# Designing a minibinder against SigX

An arginine stood out at this site, a positive charge among the isoleucines and leucines of one target helix. The target was SigX, an ECF family RNA polymerase sigma subunit from Peptoniphilus, and the binder was a 65-residue, three-helix miniprotein.

Target: MTDSESFKSIDSEQLYEIYFDRIYKFVSHRILHKEDAEDLSAEVFMRLSEKLNSYDSTKGTLDTWVFRITRNMITDYYRKSNVKETCSIYDFANFIKFEKHVEENIEKQEEYEYLEKAVRSLSDKEQEIISMKFGAGLGNKEISELMDIGYSNVTVILHRAIKKIRKRLEEYYGE

Starting binder: MSRRERRKELFDRAFDIAEKQADEDSDDDDDEERKKEIKKLLSELGIDDDDDVVVVVFLKFFIFV

Co-folded model of the target and the binder:
Amino acid sequence: MTDSESFKSIDSEQLYEIYFDRIYKFVSHRILHKEDAEDLSAEVFMRLSEKLNSYDSTKGTLDTWVFRITRNMITDYYRKSNVKETCSIYDFANFIKFEKHVEENIEKQEEYEYLEKAVRSLSDKEQEIISMKFGAGLGNKEISELMDIGYSNVTVILHRAIKKIRKRLEEYYGE
Amino acid sequence: MSRRERRKELFDRAFDIAEKQADEDSDDDDDEERKKEIKKLLSELGIDDDDDVVVVVFLKFFIFV
Repeated sequence: MTDSESFKSIDSEQLYEIYFDRIYKFVSHRILHKEDAEDLSAEVFMRLSEKLNSYDSTKGTLDTWVFRITRNMITDYYRKSNVKETCSIYDFANFIKFEKHVEENIEKQEEYEYLEKAVRSLSDKEQEIISMKFGAGLGNKEISELMDIGYSNVTVILHRAIKKIRKRLEEYYGE
Repeated sequence: MSRRERRKELFDRAFDIAEKQADEDSDDDDDEERKKEIKKLLSELGIDDDDDVVVVVFLKFFIFV
């Protein structure tokens, strides 16, 4: 065997290869302004690289360590930019409007309004857990650790959030 | 199949996939299978996700295609 990297020792190049795309996706869905999302993603990676030697695998998985730092830096971004609500419906709605201009089509505008209502029905906690699961690709164990909630509660919250959105879209499309 | 019916079928199937994923600790292989299944479904239903903001938002929020 060439080397004992079976200890899960990881360097900055491996960190980049494993996490940068996941970090960028997670940050991009949480931060409206594209240039700010790109800048923050790079800063998150630099911060992770600086702190890599302090990662303690006995306290949590590498995934939870990475996304705890990322999540904290997103929170700091919103506090510095005078946007007072992190992970809020307002930020999600603004992201959608910048991605697509829906105002030209009545049917698409109605669909957007129903999706926006569905998202607004989710609590901040529900939105964050959804983003962790489907955005960052975290497992339920990692989400449980990051959010400091029971493992079975992650599953319950995920199902409840999915059902809320599903119900709203079913109301629009009918049964 | 009408536009409305195609979108309803996409969302019903995607929610079924999301609910299954909610019950499991997924890994990288499971995530790639989910993405592949959704992309195949979009193709079968004739849905261009670039032109459809609701599909784009749903996929980004739940499936991340």

Every structure and binding effect here was computed, not observed. That arginine, R166, faced binder helix 1, while helix 3 lay against target F92, I96 and L115. Each variant changed the incumbent, the best binder so far, and was set aside unless it improved on it.

## 1. A22N, S26E, D52K

These changes were expected to weaken the complex greatly. In helix 1, A22 had nestled against target L158 and H159. The larger asparagine hydrogen-bonded to target N140 and T155 but left H159, and the binder shifted, perhaps from crowding. Neither new loop residue found a steady partner.

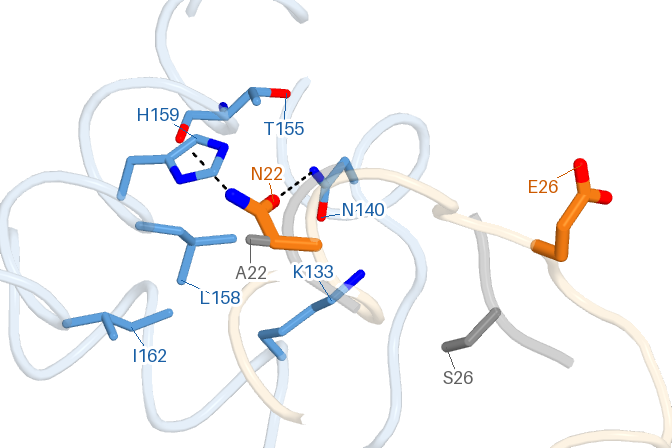
A22N and S26E near target K133, N140, L158 and H159, with old side chains gray, new ones orange and target residues blue. Each close-up shows one of several predicted models, with close polar atoms joined by dashes; a bond that most other predictions lack is treated as absent in the text.

## 2. A18S, D52W

With this pair, the modelled complex seemed more loosely bound. A18 had rested on target F134, which the polar serine only grazed. W52 removed an acid near target E111 but made no lasting contact, and the binder moved.

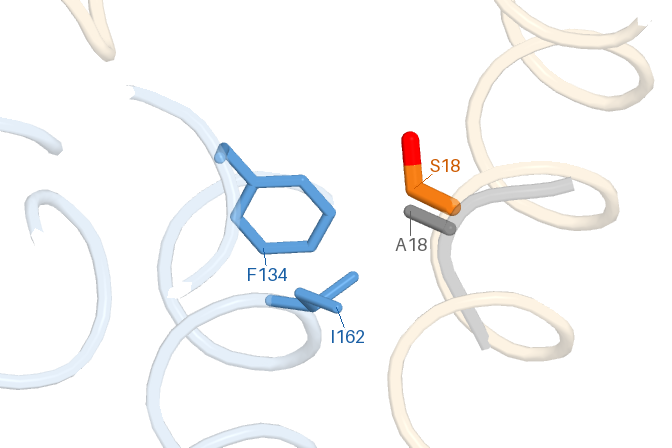
A18S beside target F134 and I162.

## 3. F15W, D23H, F64T

These changes in the binder sharply weakened predicted binding. W15 kept the phenylalanine's partners, but H23 lost the hydrogen bond to target H159. Near the binder's tail, T64 was probably too small to cover target F134 and G135 as F64 had.

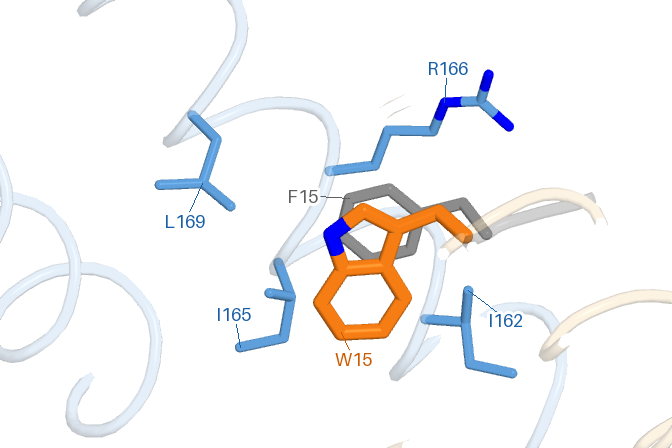
F15W against target I162, I165, R166 and L169.

## 4. D50M, F61Y, F62Y

Engineered into the incumbent, this trio loosened predicted binding. In helix 3, F61 had touched target F92, and F62 a greasy patch around target I130. Neither tyrosine held on as the binder shifted, possibly because hydroxyls are costly to bury. M50 lost a backbone hydrogen bond to target K100.

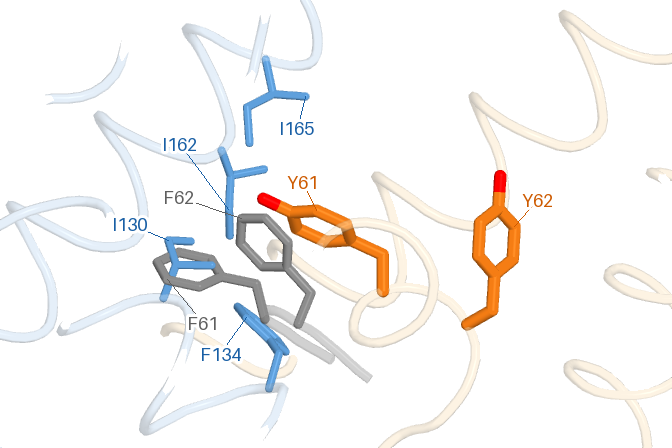
F61Y and F62Y near target I130, F134, I162 and I165, with the old binder overlaid on the new pose.

## 5. R7S, A22S

We would expect a weaker complex from this pair, according to the model. R7 had paired with target E111 and hydrogen-bonded to target Y173, and serine did neither. S22, like N22, lost its packing against target H159.

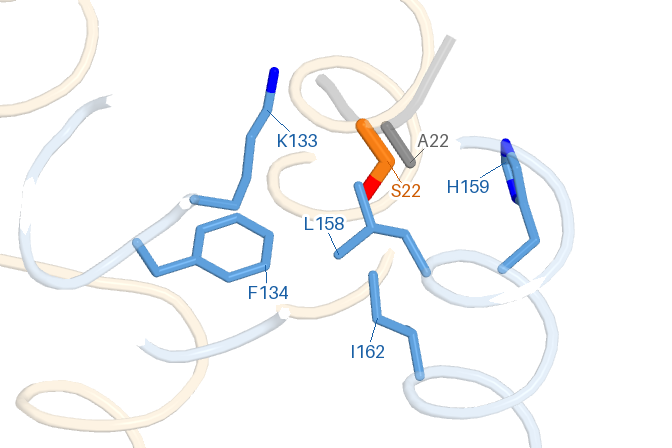
A22S near target L158, H159 and I162.

## 6. R3D, F15Y, A18V

With these three, the predicted complex seemed much looser. Reversing the charge at position 3 broke salt bridges to target E107 and E111. Y15 left target I165 and L169, and although V18 reached target I162, the displaced binder lost the bonds from its D12 and D16 to target R166.

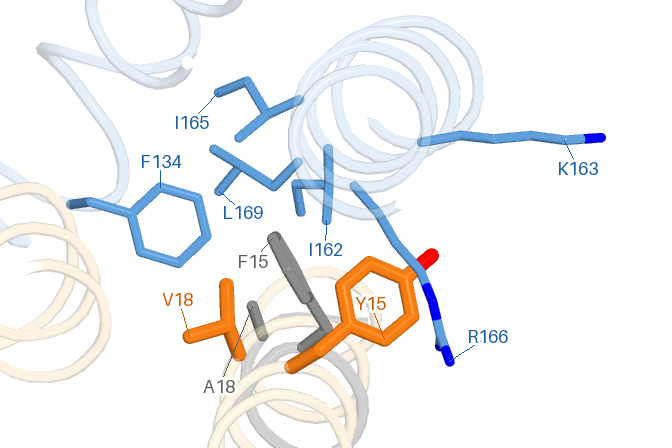
F15Y and A18V near target F134, I162, R166 and L169.

## 7. E19A, Q21E

These helix 1 changes weakened computed binding. E21 kept the glutamine's contacts with target K133 and F134. The likelier cost was at 19, where alanine gave up a salt bridge to target R166 and scarcely reached H159 and I162.

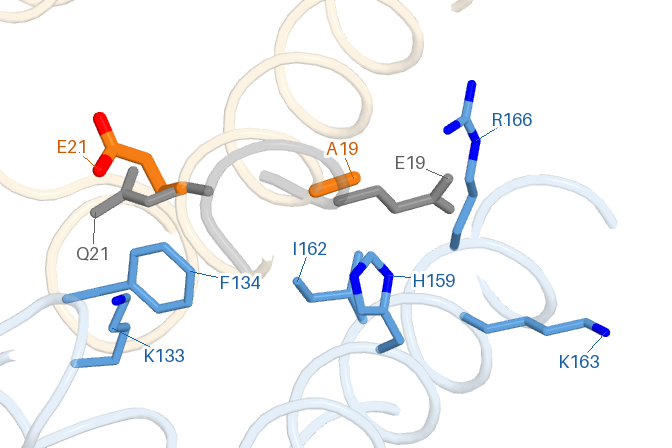
E19A and Q21E near target K133, F134, H159 and R166.

## 8. R7Q, A22Q, F64K

Introduced together, these loosened predicted binding severely. They removed the charge facing target E111, enlarged the alanine by target L158 and replaced the ring on target F134. No reliable arrangement emerged, so the new contacts could not be read.

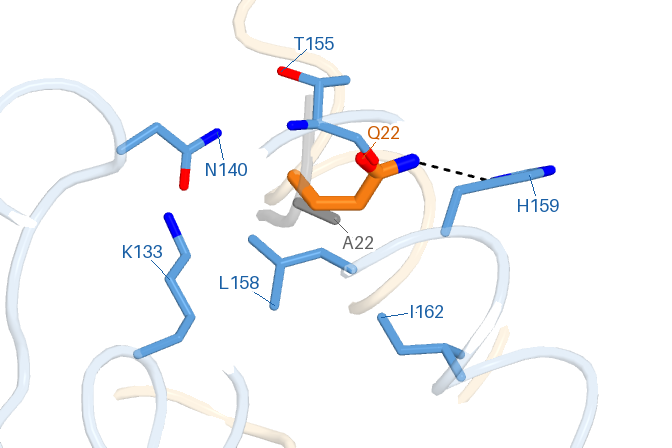
A22Q near target N140, L158 and H159.

## 9. D16N, E19Q, F61I

This set was expected to leave the complex about as strong. Both salt bridges to target R166 went, but N16 hydrogen-bonded to it, and Q19 bonded to target H159 while still covering I162. Shape and polarity may have substituted for charge. I61 only brushed the target.

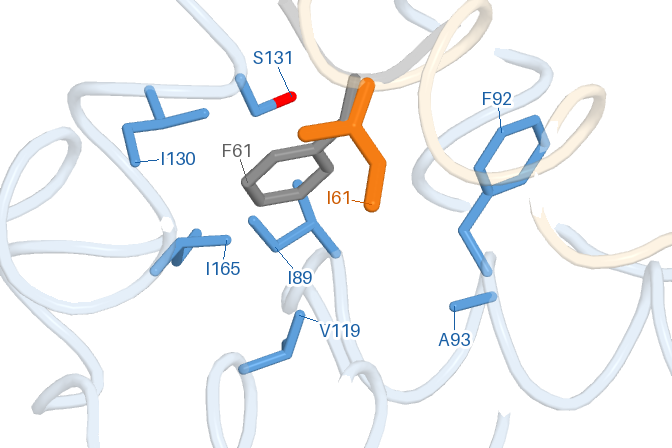
F61I near target I89, F92, V119 and I130.

## 10. R4K, A18R

With these two, the modelled complex seemed just as tightly bound. K4 kept the hydrogen bond to the backbone of target Y172 and added a salt bridge to target E175. R18 lay on target F134 as alanine had, presumably using its aliphatic stem.

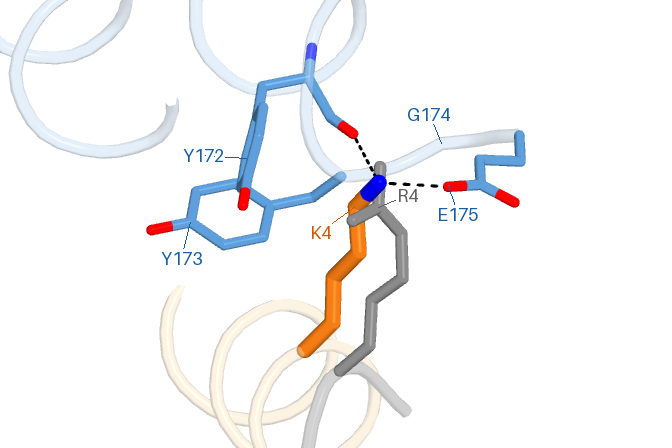
R4K beside target Y172, Y173 and E175.

## 11. Q21L, F62L

This pair left predicted binding roughly as it was. L21 kept the backbone bond to target K133, which needs no particular side chain. L62 left the patch around target I130, but the binder shifted and gained salt bridges to target K133 and E175, perhaps compensating.

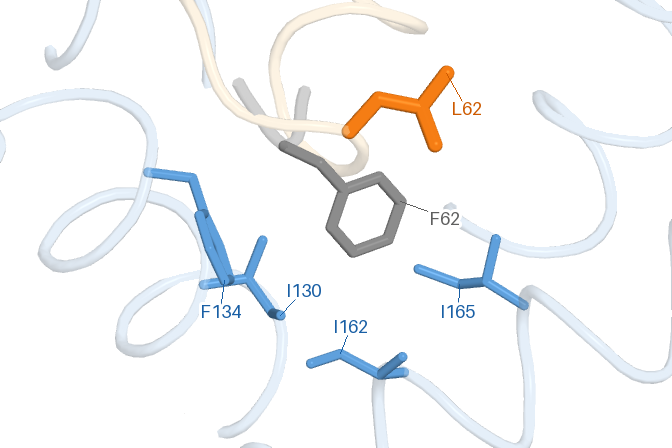
F62L near target I130, F134, I162 and I165.

## 12. K8Y, A18M, V54H

Built into the incumbent, these changes preserved predicted binding. Y8 still touched target Y173 and added E170, while M18 stayed on target F134. In helix 3, H54 hydrogen-bonded to target E111, which valine had merely touched. The extra contacts brought no clear advantage.

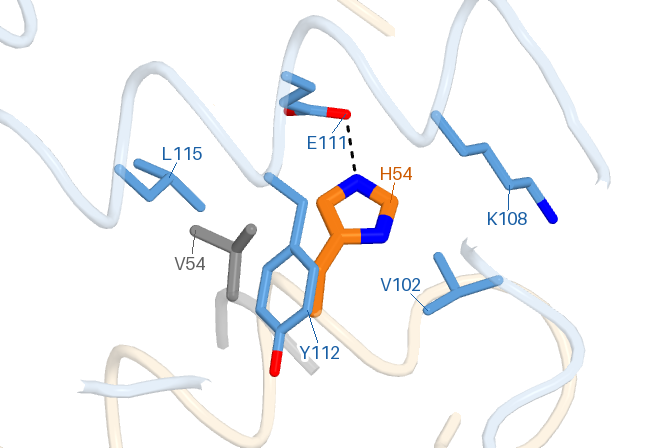
V54H among target K108, E111 and Y112.

## 13. R7K, V57N

This pair was expected to strengthen the complex, and it became the incumbent. Unlike serine, K7 kept the salt bridge to target E111. N57 traded target F92 and L115 for F95 while keeping I96. Salt bridges also appeared from binder K8 to target E170 and binder D28 to target R22. Neither change could be credited alone.

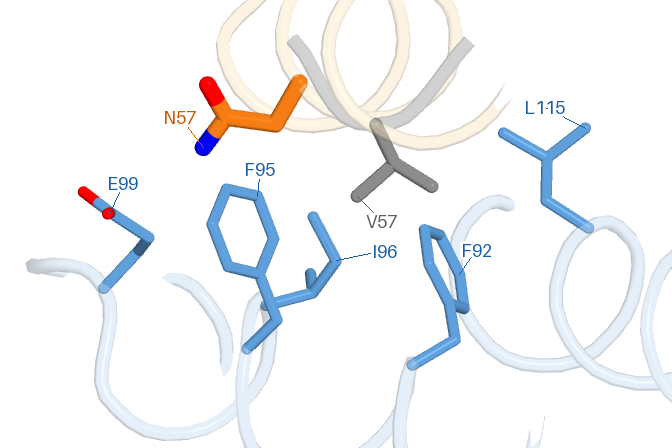
V57N near target F92, F95, I96 and L115.

## 14. F11L, E19V, V55L

With these changes, the modelled complex seemed looser than the new incumbent's. L11 kept target L169 and Y173, and L55 remained marginal. V19 held target I162 but lost H159 and R166, again suggesting that this position needed a long polar side chain.

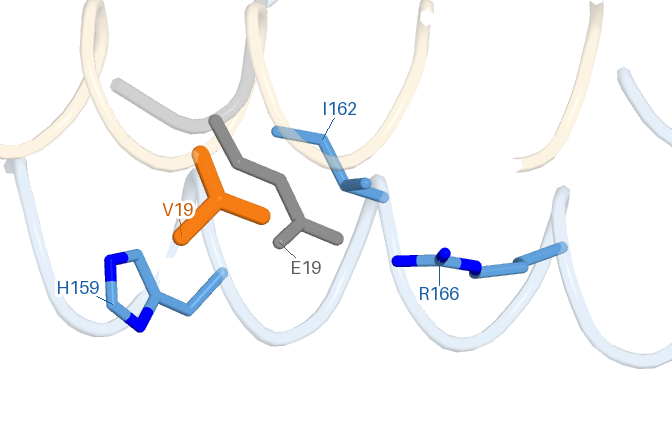
E19V facing target H159, I162 and R166.

## 15. D23S, D31E, F62I

These changes strengthened predicted binding and were carried forward. S23 kept the hydrogen bond to target H159. In helix 2, D31 had hardly met the target, whereas the longer glutamate paired with target K25, despite nearing target D21. I62 touched the patch around target I130 more lightly than phenylalanine, while binder F58 gained target A118. The source of the gain remained uncertain.

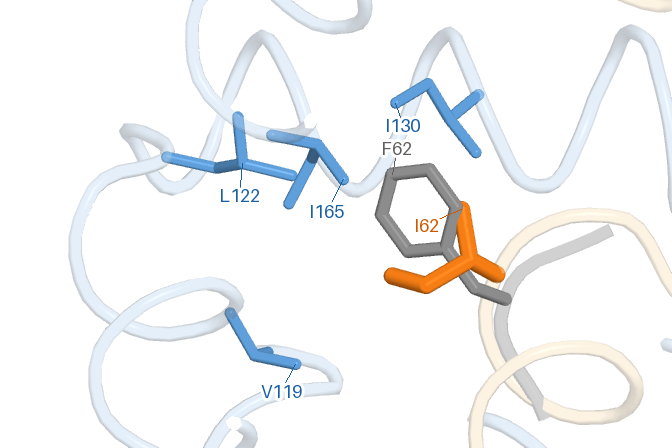
F62I near target V119, L122, I130 and I165.

## 16. Q21L, V65S

Added to that incumbent, this pair greatly loosened predicted binding. L21 gained packing on target F134, and the terminal S65 made a backbone bond to target K25 where valine had been free. Elsewhere, binder S26 lost its bond to target K133 and binder E19 its packing on target R166. The contacts did not readily explain so large a drop.

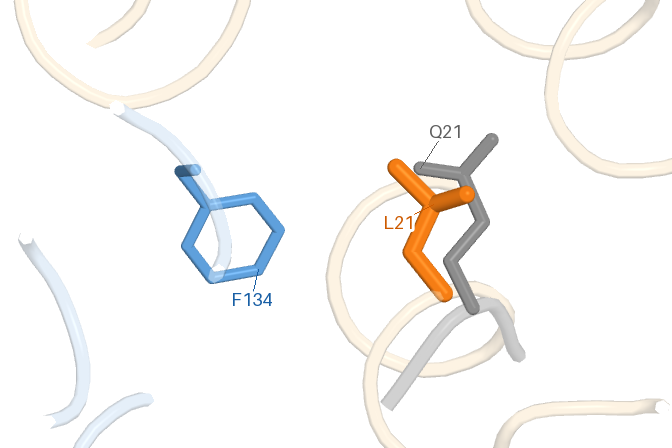
Q21L beside target F134.

## 17. Q21L, F58L, F61N

This trio was expected to weaken the complex markedly. By now F58 sat among target F92, L115, A118, V119, I165 and L169, and leucine kept only V119. F61 had spanned target H29, F92 and F95, and asparagine kept only H29. L21 again touched target F134, but the binder shifted, plausibly for want of those rings.

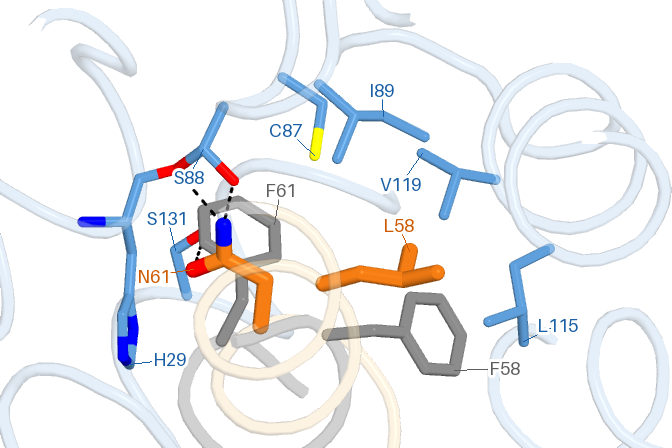
F61N and F58L near target H29, L115 and V119, with the old binder overlaid on the new pose.

## 18. K8R, D12S, F58L

With these three, the modelled complex seemed far more loosely bound. L58 kept target F92, L115 and L169 but lost A118, V119 and I165, apparently underfilling the pocket. S12 lost the backbone bond to target R166, while R8 stayed on target Y173.

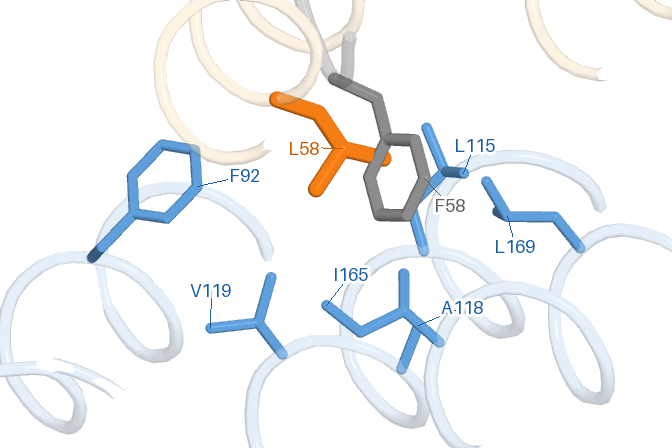
F58L among target F92, L115, A118, V119, I165 and L169.

## What the predictions favored

The best design was variant 15, carrying R7K, D23S, D31E, V57N and F62I. Its interface was confidently modelled, and its predicted binding was far better than the start's.

Final binder: MSRRERKKELFDRAFDIAEKQASEDSDDDDEEERKKEIKKLLSELGIDDDDDVVVVNFLKFIIFV

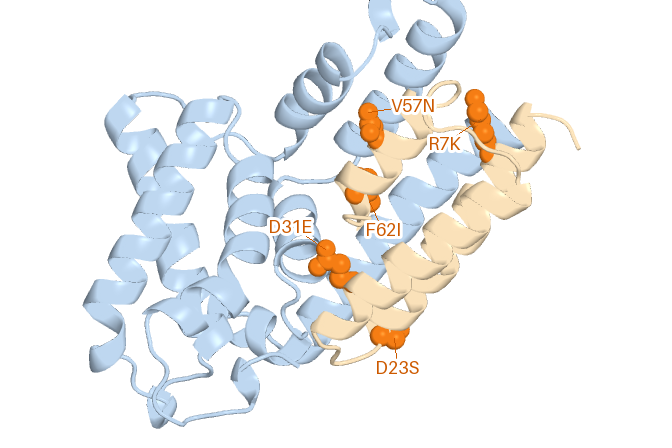
The final complex, with the target pale blue, the binder pale orange and side chains differing from the start as orange spheres.

Because changes came in groups, these preferences were inferences. The predictions favored phenylalanine at binder 15 against target I162, I165 and L169, at 58 in the pocket around target L115, and at 64 on target F134. In the final arrangement, F61 also made broad contact around target F92, while position 62 needed no ring.

Around that core, they favored a positive charge at binder 7 for target E111, alanine at 22 against target L158 and H159, and a small hydrogen-bonding residue at 23. Acids or amides at 16 and 19 suited the region around target R166, and the best design paired E31 with target K25 and laid N57 on target F95.

The changes to avoid, by these predictions, were enlarging 22, shortening 19, shrinking 58 or 64, and putting tyrosines in place of the interface phenylalanines.